Design review of a minibinder against toxin HigB-2

Target, toxin HigB-2: MLFIETHIFTEDVKELLNDDEYREFQQFMADNPDWGDVIQNTGGLRKIRWAARGKGKRGGVRVIYYHKVTESQIRLLLIYKKGVQDDLSEGDKRQLRALTEGW

Starting binder, 82 residues: MSRDERRLAFRRYMIRFARHLLRNQRSGDPGERAALEREMQRTIEESWRALPQLARPGVRLEGLTGAQLQREFDKTYFNGLQ

In silico complex, binder last:
Amino acid sequence: MLFIETHIFTEDVKELLNDDEYREFQQFMADNPDWGDVIQNTGGLRKIRWAARGKGKRGGVRVIYYHKVTESQIRLLLIYKKGVQDDLSEGDKRQLRALTEGW
Amino acid sequence: MSRDERRLAFRRYMIRFARHLLRNQRSGDPGERAALEREMQRTIEESWRALPQLARPGVRLEGLTGAQLQREFDKTYFNGLQ
Repeated sequence: MLFIETHIFTEDVKELLNDDEYREFQQFMADNPDWGDVIQNTGGLRKIRWAARGKGKRGGVRVIYYHKVTESQIRLLLIYKKGVQDDLSEGDKRQLRALTEGW
Repeated sequence: MSRDERRLAFRRYMIRFARHLLRNQRSGDPGERAALEREMQRTIEESWRALPQLARPGVRLEGLTGAQLQREFDKTYFNGLQ
């Protein structure tokens, strides 16, 4: 499984997960690439709620990603803590569809 | 700029570029493709002011093929793509 990060994901993951936790997350995603819920009207983006082992439910993060099945690739777009970003507007979702149509 | 504001700005500029790129790749009109190239150039330059870590000075998108523009999009918004 190939992981491709946006620049903002790369910066934010370092502040939210330590190296061992991020490695654990990547292993989980490699084993469960479709675990995240499909975000309706985005052309296949998914949102996963994930917590490292030992962190409990309050230590969890949200990750927005795309699983490009044909290339065994996961594109990691955004990571943030619960409660920081709750909802995507319908306009946001429509704009995200334009992004994924070229994937 | 707060983390949330950075996240929103990044998403906005990335999507704006992608929309122009998709239209460019689907257009058979050279004039439309050129206008979209200019919109993509403007988009990355605006994104550098808001998100300096994305800056790639010297990048020029005029005259690039759709495939070359796709590579410039990937280099701009995704880490480790050369």

The site on the target combined a helix bearing His7, Ile8, Glu11 and Asp12, strands bearing Ile4 to Thr6 and Leu77 to Tyr80, a loop around Gln85, and a helix running from Asp92 to Glu101. The binder met it mainly with its first helix, the end of its third helix and the loop that followed. All structures and outcomes here came from a prediction model and may not reflect real binding.

Each candidate carried one swap in the binder and was compared with the baseline, the best design up to that point.

1. Glutamine was tried in place of Tyr77, and the predicted verdict was a large loss. Tyr77, in the third helix, had made a backbone-to-backbone hydrogen bond with the target's His7, and the candidate had no reliable pose. Glutamine has the same backbone, so that contact alone did not explain the loss.

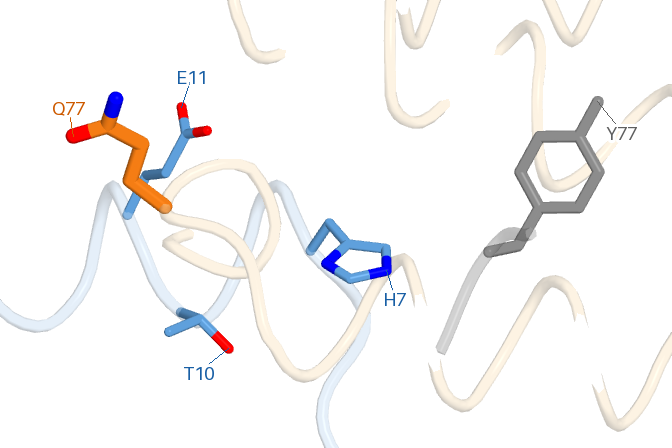
Glutamine in place of Tyr77, overlaid on the baseline pose near the target's His7, Thr10 and Glu11, with the old side chain gray, the new one orange and target residues blue. These views use one predicted model apiece and draw its polar contacts as dashes; a bond that most other predictions lack is treated as absent in the text.

2. Leucine in place of Arg11 was expected to raise affinity. In the first helix, Arg11 had lain against the target's Leu88 and formed a salt bridge with its Asp92. Leucine gave up the bridge, kept Leu88 and added Leu96, suggesting that this patch suited a hydrophobic side chain. A salt bridge to the target's Asp12 also passed from the binder's Arg7 to its Arg6. This became the baseline.

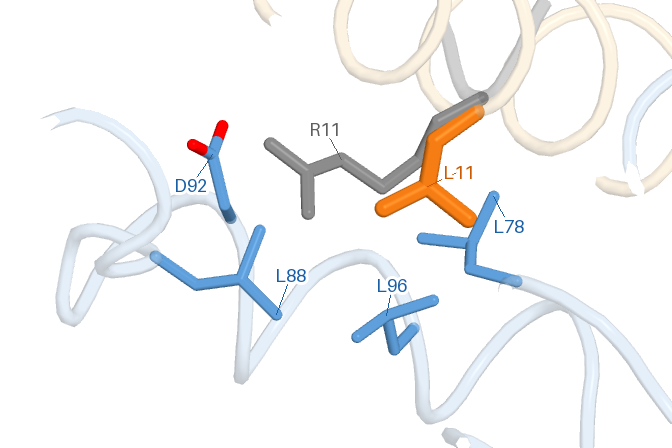
Leucine in place of Arg11, with the target's Leu78, Leu88, Asp92 and Leu96.

3. With glutamine in place of Phe78, predicted binding worsened sharply. From the loop after the third helix, the ring had rested on the target's Ile4, Thr6, Leu77 and Trp103. The candidate could not be placed with confidence, probably because a polar amide was a poor match for that largely nonpolar surface.

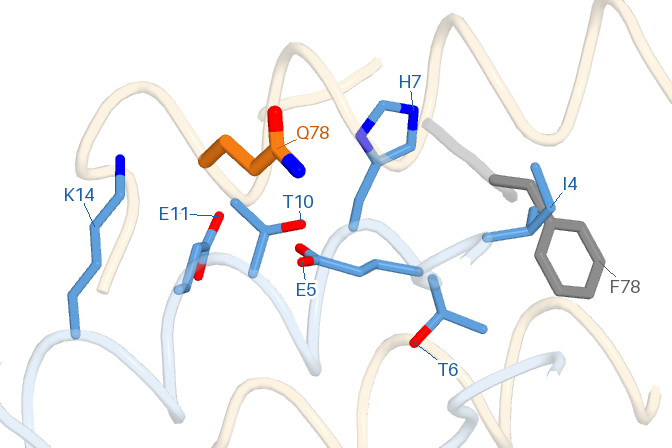
Glutamine in place of Phe78, overlaid on the baseline pose near the target's Ile4, Thr6 and His7.

4. The binder was changed by putting tyrosine in place of Arg19, and severe impairment was predicted. Arg19, in the first helix, had leaned on the target's Ala98, whereas the candidate found no dependable pose. So modest a contact did not account for so large an effect.

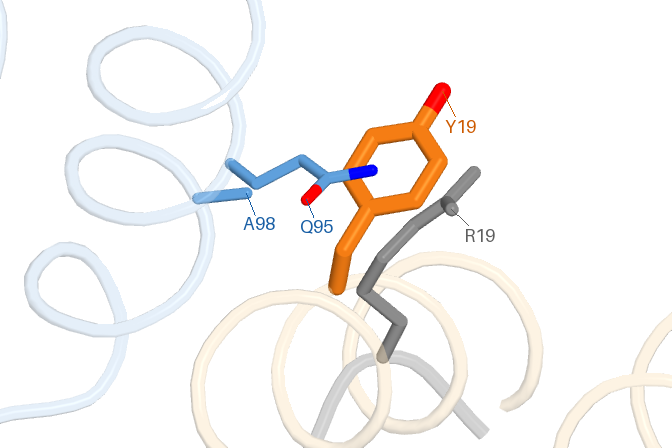
Tyrosine in place of Arg19, with the target's Gln95 and Ala98.

5. Swapping in glutamate in place of Phe73 left a much weaker predicted binder. This third-helix ring had covered the target's Leu99, and no convincing pose survived the swap. Burying a charge against a leucine would probably have been costly.

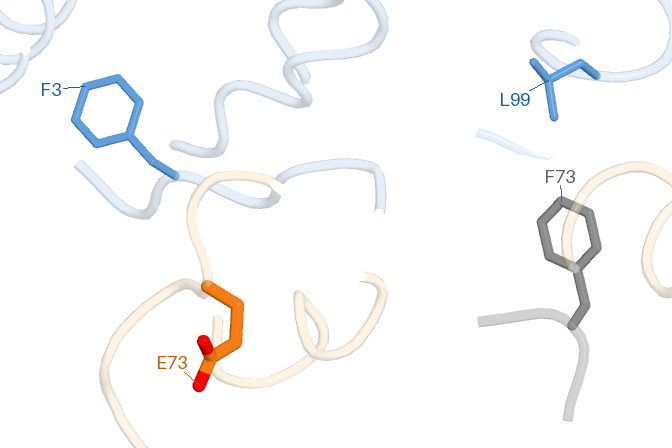
Glutamate in place of Phe73, overlaid on the baseline pose near the target's Phe3 and Leu99.

6. Histidine in place of Ile15 drew a computed verdict of heavy loss. Ile15, in the first helix, had touched the target's Gln95 and Leu96. Histidine stayed on Gln95 and hydrogen-bonded to its backbone but left Leu96, while the binder's Arg7 lost the target's Tyr80. The new polar bond apparently could not repay the lost packing.

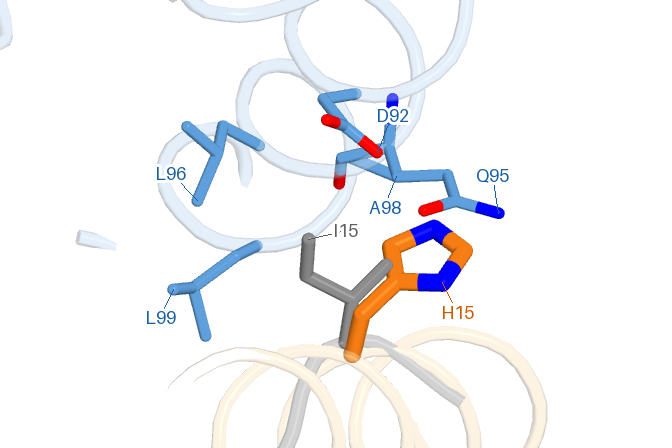
Histidine in place of Ile15, with the target's Gln95, Leu96 and Leu99.

7. Proline in place of Ala18 was expected to lower affinity greatly. Ala18 had sat against the target's Leu99, and the candidate had no trustworthy pose. Proline lacks the amide hydrogen needed within a helix and may have distorted the first helix where it met the target.

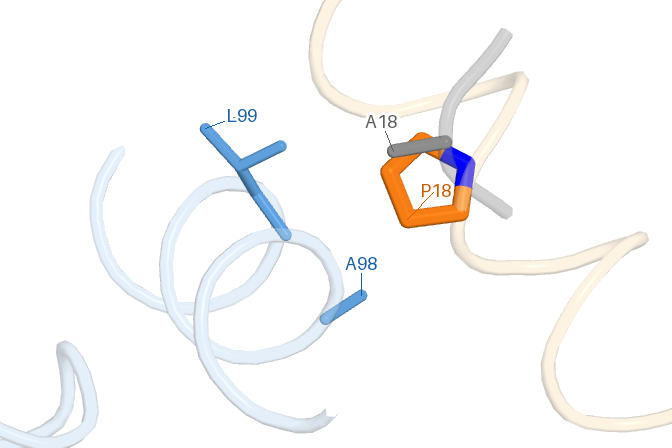
Proline in place of Ala18, with the target's Ala98 and Leu99.

8. With leucine in place of Arg19, modelled binding fell steeply. The contact with the target's Ala98 again gave way to an uncertain pose. Since both an aromatic and an aliphatic replacement fared badly, arginine's charge or flexibility may have mattered, though the contacts did not show how.

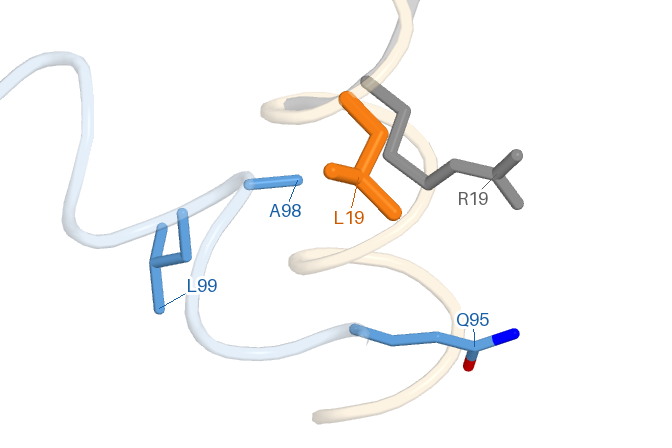
Leucine in place of Arg19, overlaid on the baseline pose near the target's Gln95, Ala98 and Leu99.

9. The binder received phenylalanine in place of Leu54, and a large enhancement was predicted. From its loop, Leu54 had reached only the target's His7, while phenylalanine reached Ile8 as well. The binder's Phe10 also gained contact with the target's His7, and its Leu22 with the target's Glu101. The broader ring seemed to fill out the packing around His7 and Ile8. This became the baseline.

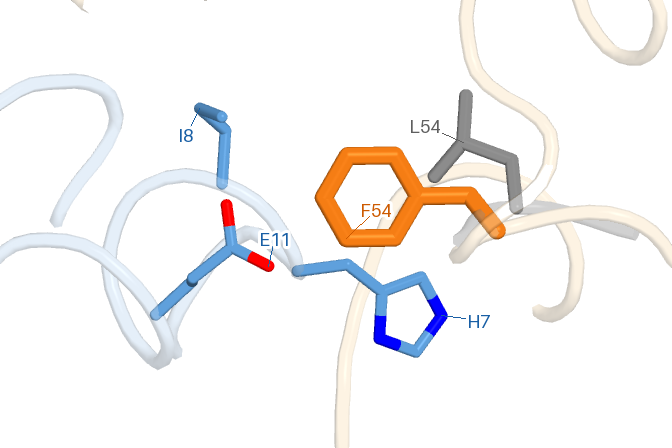
Phenylalanine in place of Leu54, with the target's His7, Ile8 and Glu11.

10. Swapping in valine in place of Ile15 left a binder of about equal predicted strength. Valine kept both of the target's Gln95 and Leu96. Set beside the histidine candidate, this suggested that branched, nonpolar character mattered more than one extra carbon. The baseline kept isoleucine.

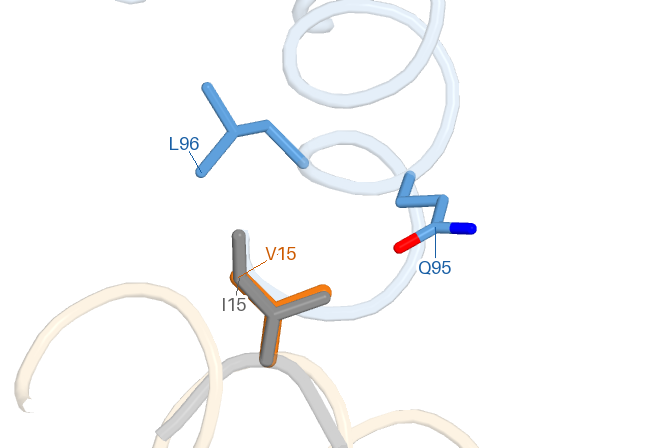
Valine in place of Ile15, with the target's Gln95 and Leu96.

11. Arginine was tried in place of Ala18, and the predicted verdict was a large loss. Alanine had touched only the target's Leu99. Arginine added Ala98 and hydrogen bonds to the backbone of Leu99 and Glu101, but the binder's Phe73 lost the target's Leu99, and its Phe78 lost the target's Leu77. The long side chain probably won its contacts at the expense of that aromatic packing.

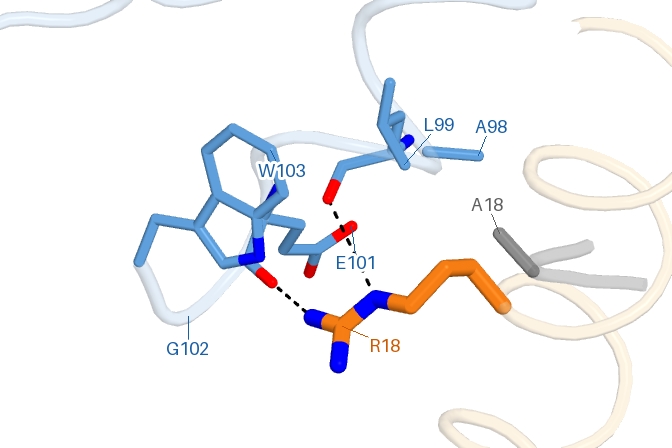
Arginine in place of Ala18, with the target's Ala98, Leu99 and Glu101.

12. Alanine in place of Asp4 was expected to increase affinity. At the start of the first helix, Asp4 had only grazed the target's Val84, whereas Ala4 hydrogen-bonded through its backbone to the target's Gln85. A small, uncharged side chain may have let the helix settle closer to that loop. This became the baseline.

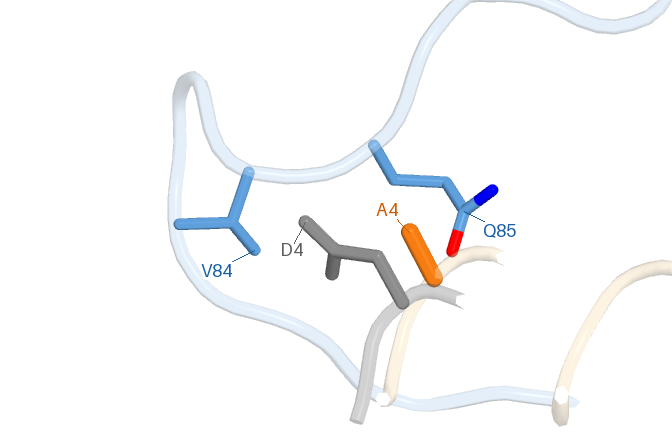
Alanine in place of Asp4, with the target's Val84 and Gln85.

13. With tryptophan in place of Arg12, predicted binding deteriorated badly. In the baseline, this first-helix arginine formed a salt bridge with the target's Asp92. The candidate had no reliable pose, plausibly because a bulky, neutral ring could not supply that charge pairing.

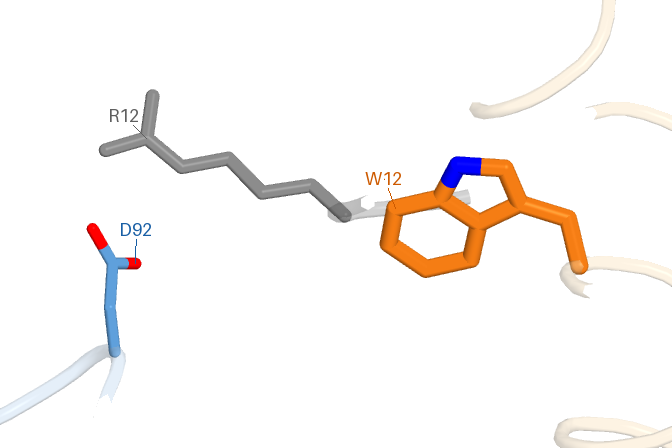
Tryptophan in place of Arg12, overlaid on the baseline pose near the target's Asp92.

14. The binder was given alanine in place of Leu8, with major impairment as the computed result. Leu8, in the first helix, had merely brushed the target's Gln85 and Leu88, and alanine made no lasting contact. Yet the binder's Ala4, Arg12 and Met14 lost their links to the target's Gln85, Asp92 and Thr6, respectively. Leucine may have helped seat the whole helix.

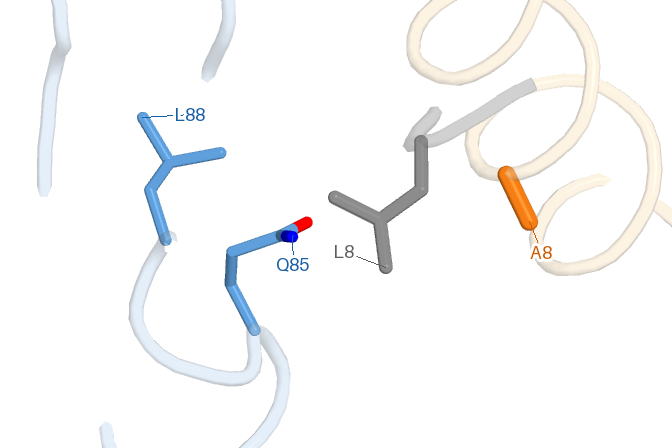
Alanine in place of Leu8, with the target's Gln85 and Leu88.

15. Swapping in valine in place of Arg7 left a far weaker predicted binder. From the first helix, Arg7 had formed a salt bridge with the target's Asp12, lain along its Leu78 and Tyr80, and hydrogen-bonded to its Gln85. Valine held none of these and the pose shifted, with the binder's Arg3 losing the target's Asp12 and its Ala4 losing the target's Gln85. Both reach and charge seemed to matter here.

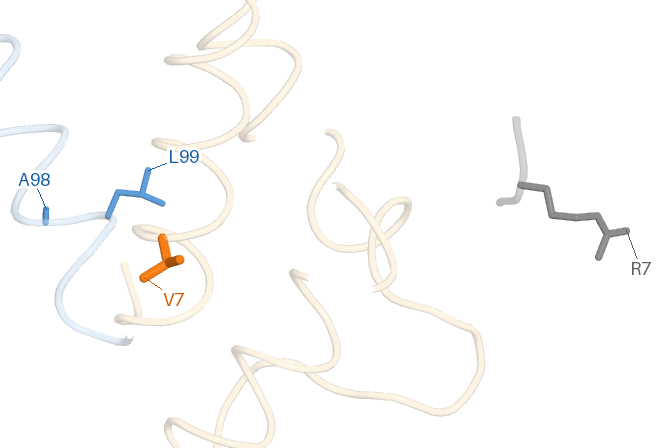
Valine in place of Arg7, with the old binder overlaid on the new pose and the target's Ala98 and Leu99 drawn.

16. Tyrosine in place of Phe78 drew a predicted verdict of heavy loss. The packing on the target's Ile4, Thr6, Leu77 and Trp103 gave way to an uncertain pose, although only a hydroxyl had been added. Together with the glutamine candidate, this suggested a snug site that tolerated polar groups poorly.

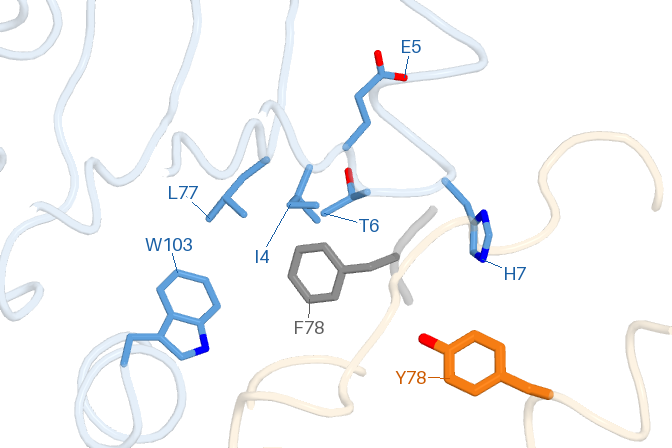
Tyrosine in place of Phe78, overlaid on the baseline pose near the target's Ile4, Thr6, Leu77 and Trp103.

17. Asparagine in place of Tyr77 was expected to reduce affinity sharply. As with glutamine, the backbone bond to the target's His7 was replaced by no dependable pose. The tyrosine ring may have held this part of the binder in shape, a role the interface contacts could not confirm.

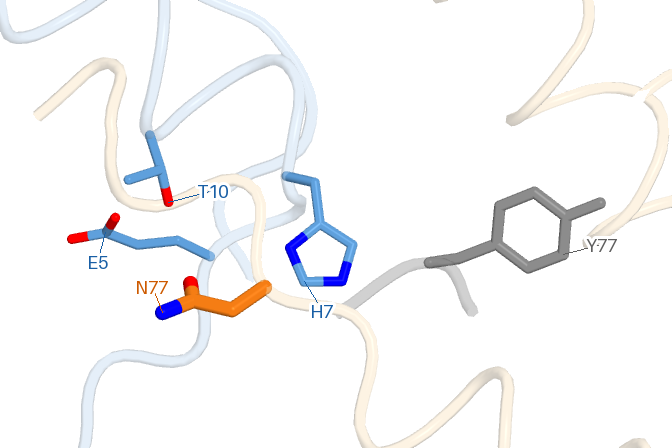
Asparagine in place of Tyr77, overlaid on the baseline pose near the target's Glu5, His7 and Thr10.

18. With valine in place of Leu11, modelled binding worsened greatly. Leucine had rested on the target's Leu96, while valine touched its Leu78 instead. The binder's Arg7, Leu22 and Phe78 gained contacts with the target's Ile8, Ala98 and Glu5, respectively, but Ala4 lost its bond to the target's Gln85. Hydrophobicity alone seemed insufficient, since leucine, which fared better than both arginine and valine, was the only one to reach Leu96.

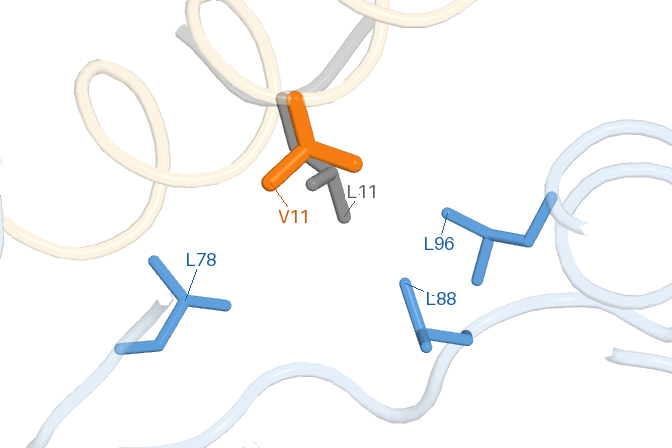
Valine in place of Leu11, with the target's Leu78, Leu88 and Leu96.

19. The binder was changed by putting glutamate in place of Leu81, and severe impairment was predicted. Leu81, in the closing loop, had covered the target's Ile4, and the candidate could not be placed with confidence. A charge probably suited that nonpolar spot poorly.

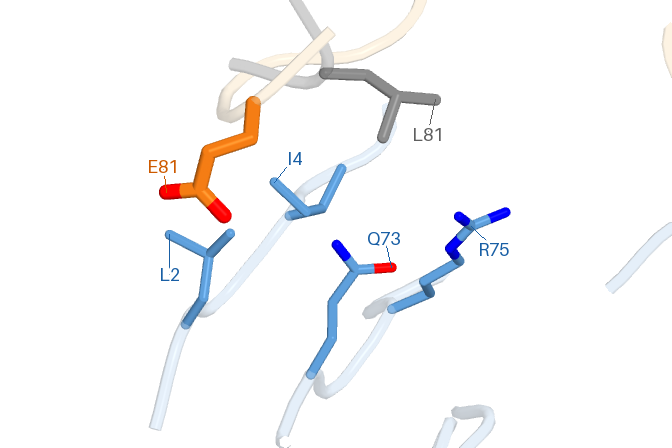
Glutamate in place of Leu81, overlaid on the baseline pose near the target's Leu2, Ile4, Gln73 and Arg75.

The best design was candidate 12, which carried alanine in place of Asp4, leucine in place of Arg11 and phenylalanine in place of Leu54. It was predicted to bind far better than the starting binder, with a confidently modelled interface.

Final binder: MSRAERRLAFLRYMIRFARHLLRNQRSGDPGERAALEREMQRTIEESWRALPQFARPGVRLEGLTGAQLQREFDKTYFNGLQ

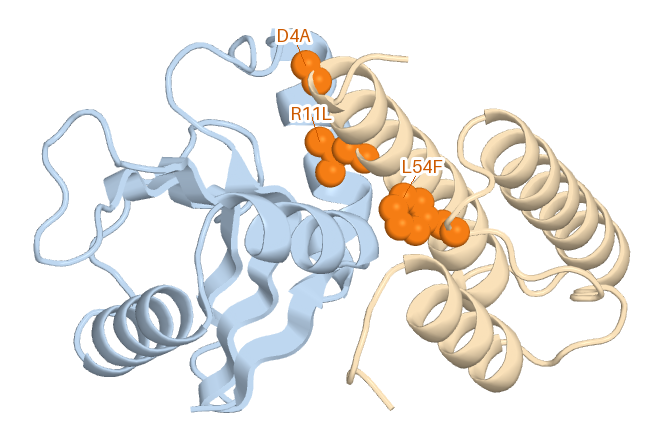
The whole final complex, with the target pale blue, the binder pale orange and the side chains that differ from the start as orange spheres.

The predictions favored a nonpolar centre with well-fitted side chains. At the target's Leu96, that meant the binder's Leu11 and isoleucine or valine at position 15. At the target's Leu99, it meant a small Ala18 beside Phe73. Phe54 covered the target's His7 and Ile8, Phe78 fitted against its Ile4, Thr6, Leu77 and Trp103, and Leu81 added to the cover of Ile4.

Around that centre, the predictions favored arginine at binder positions 7 and 12, facing the target's Asp12 and Asp92, and alanine at position 4 beside the target's Gln85. They also favored keeping the binder's Leu8, Arg19 and Tyr77, whose value exceeded their visible contacts. They disfavored polar or charged groups at positions 15, 73, 78 and 81, proline or a long side chain at 18, and shorter side chains at 7, 8 and 11. New hydrogen bonds did not pay when they came at the cost of existing packing.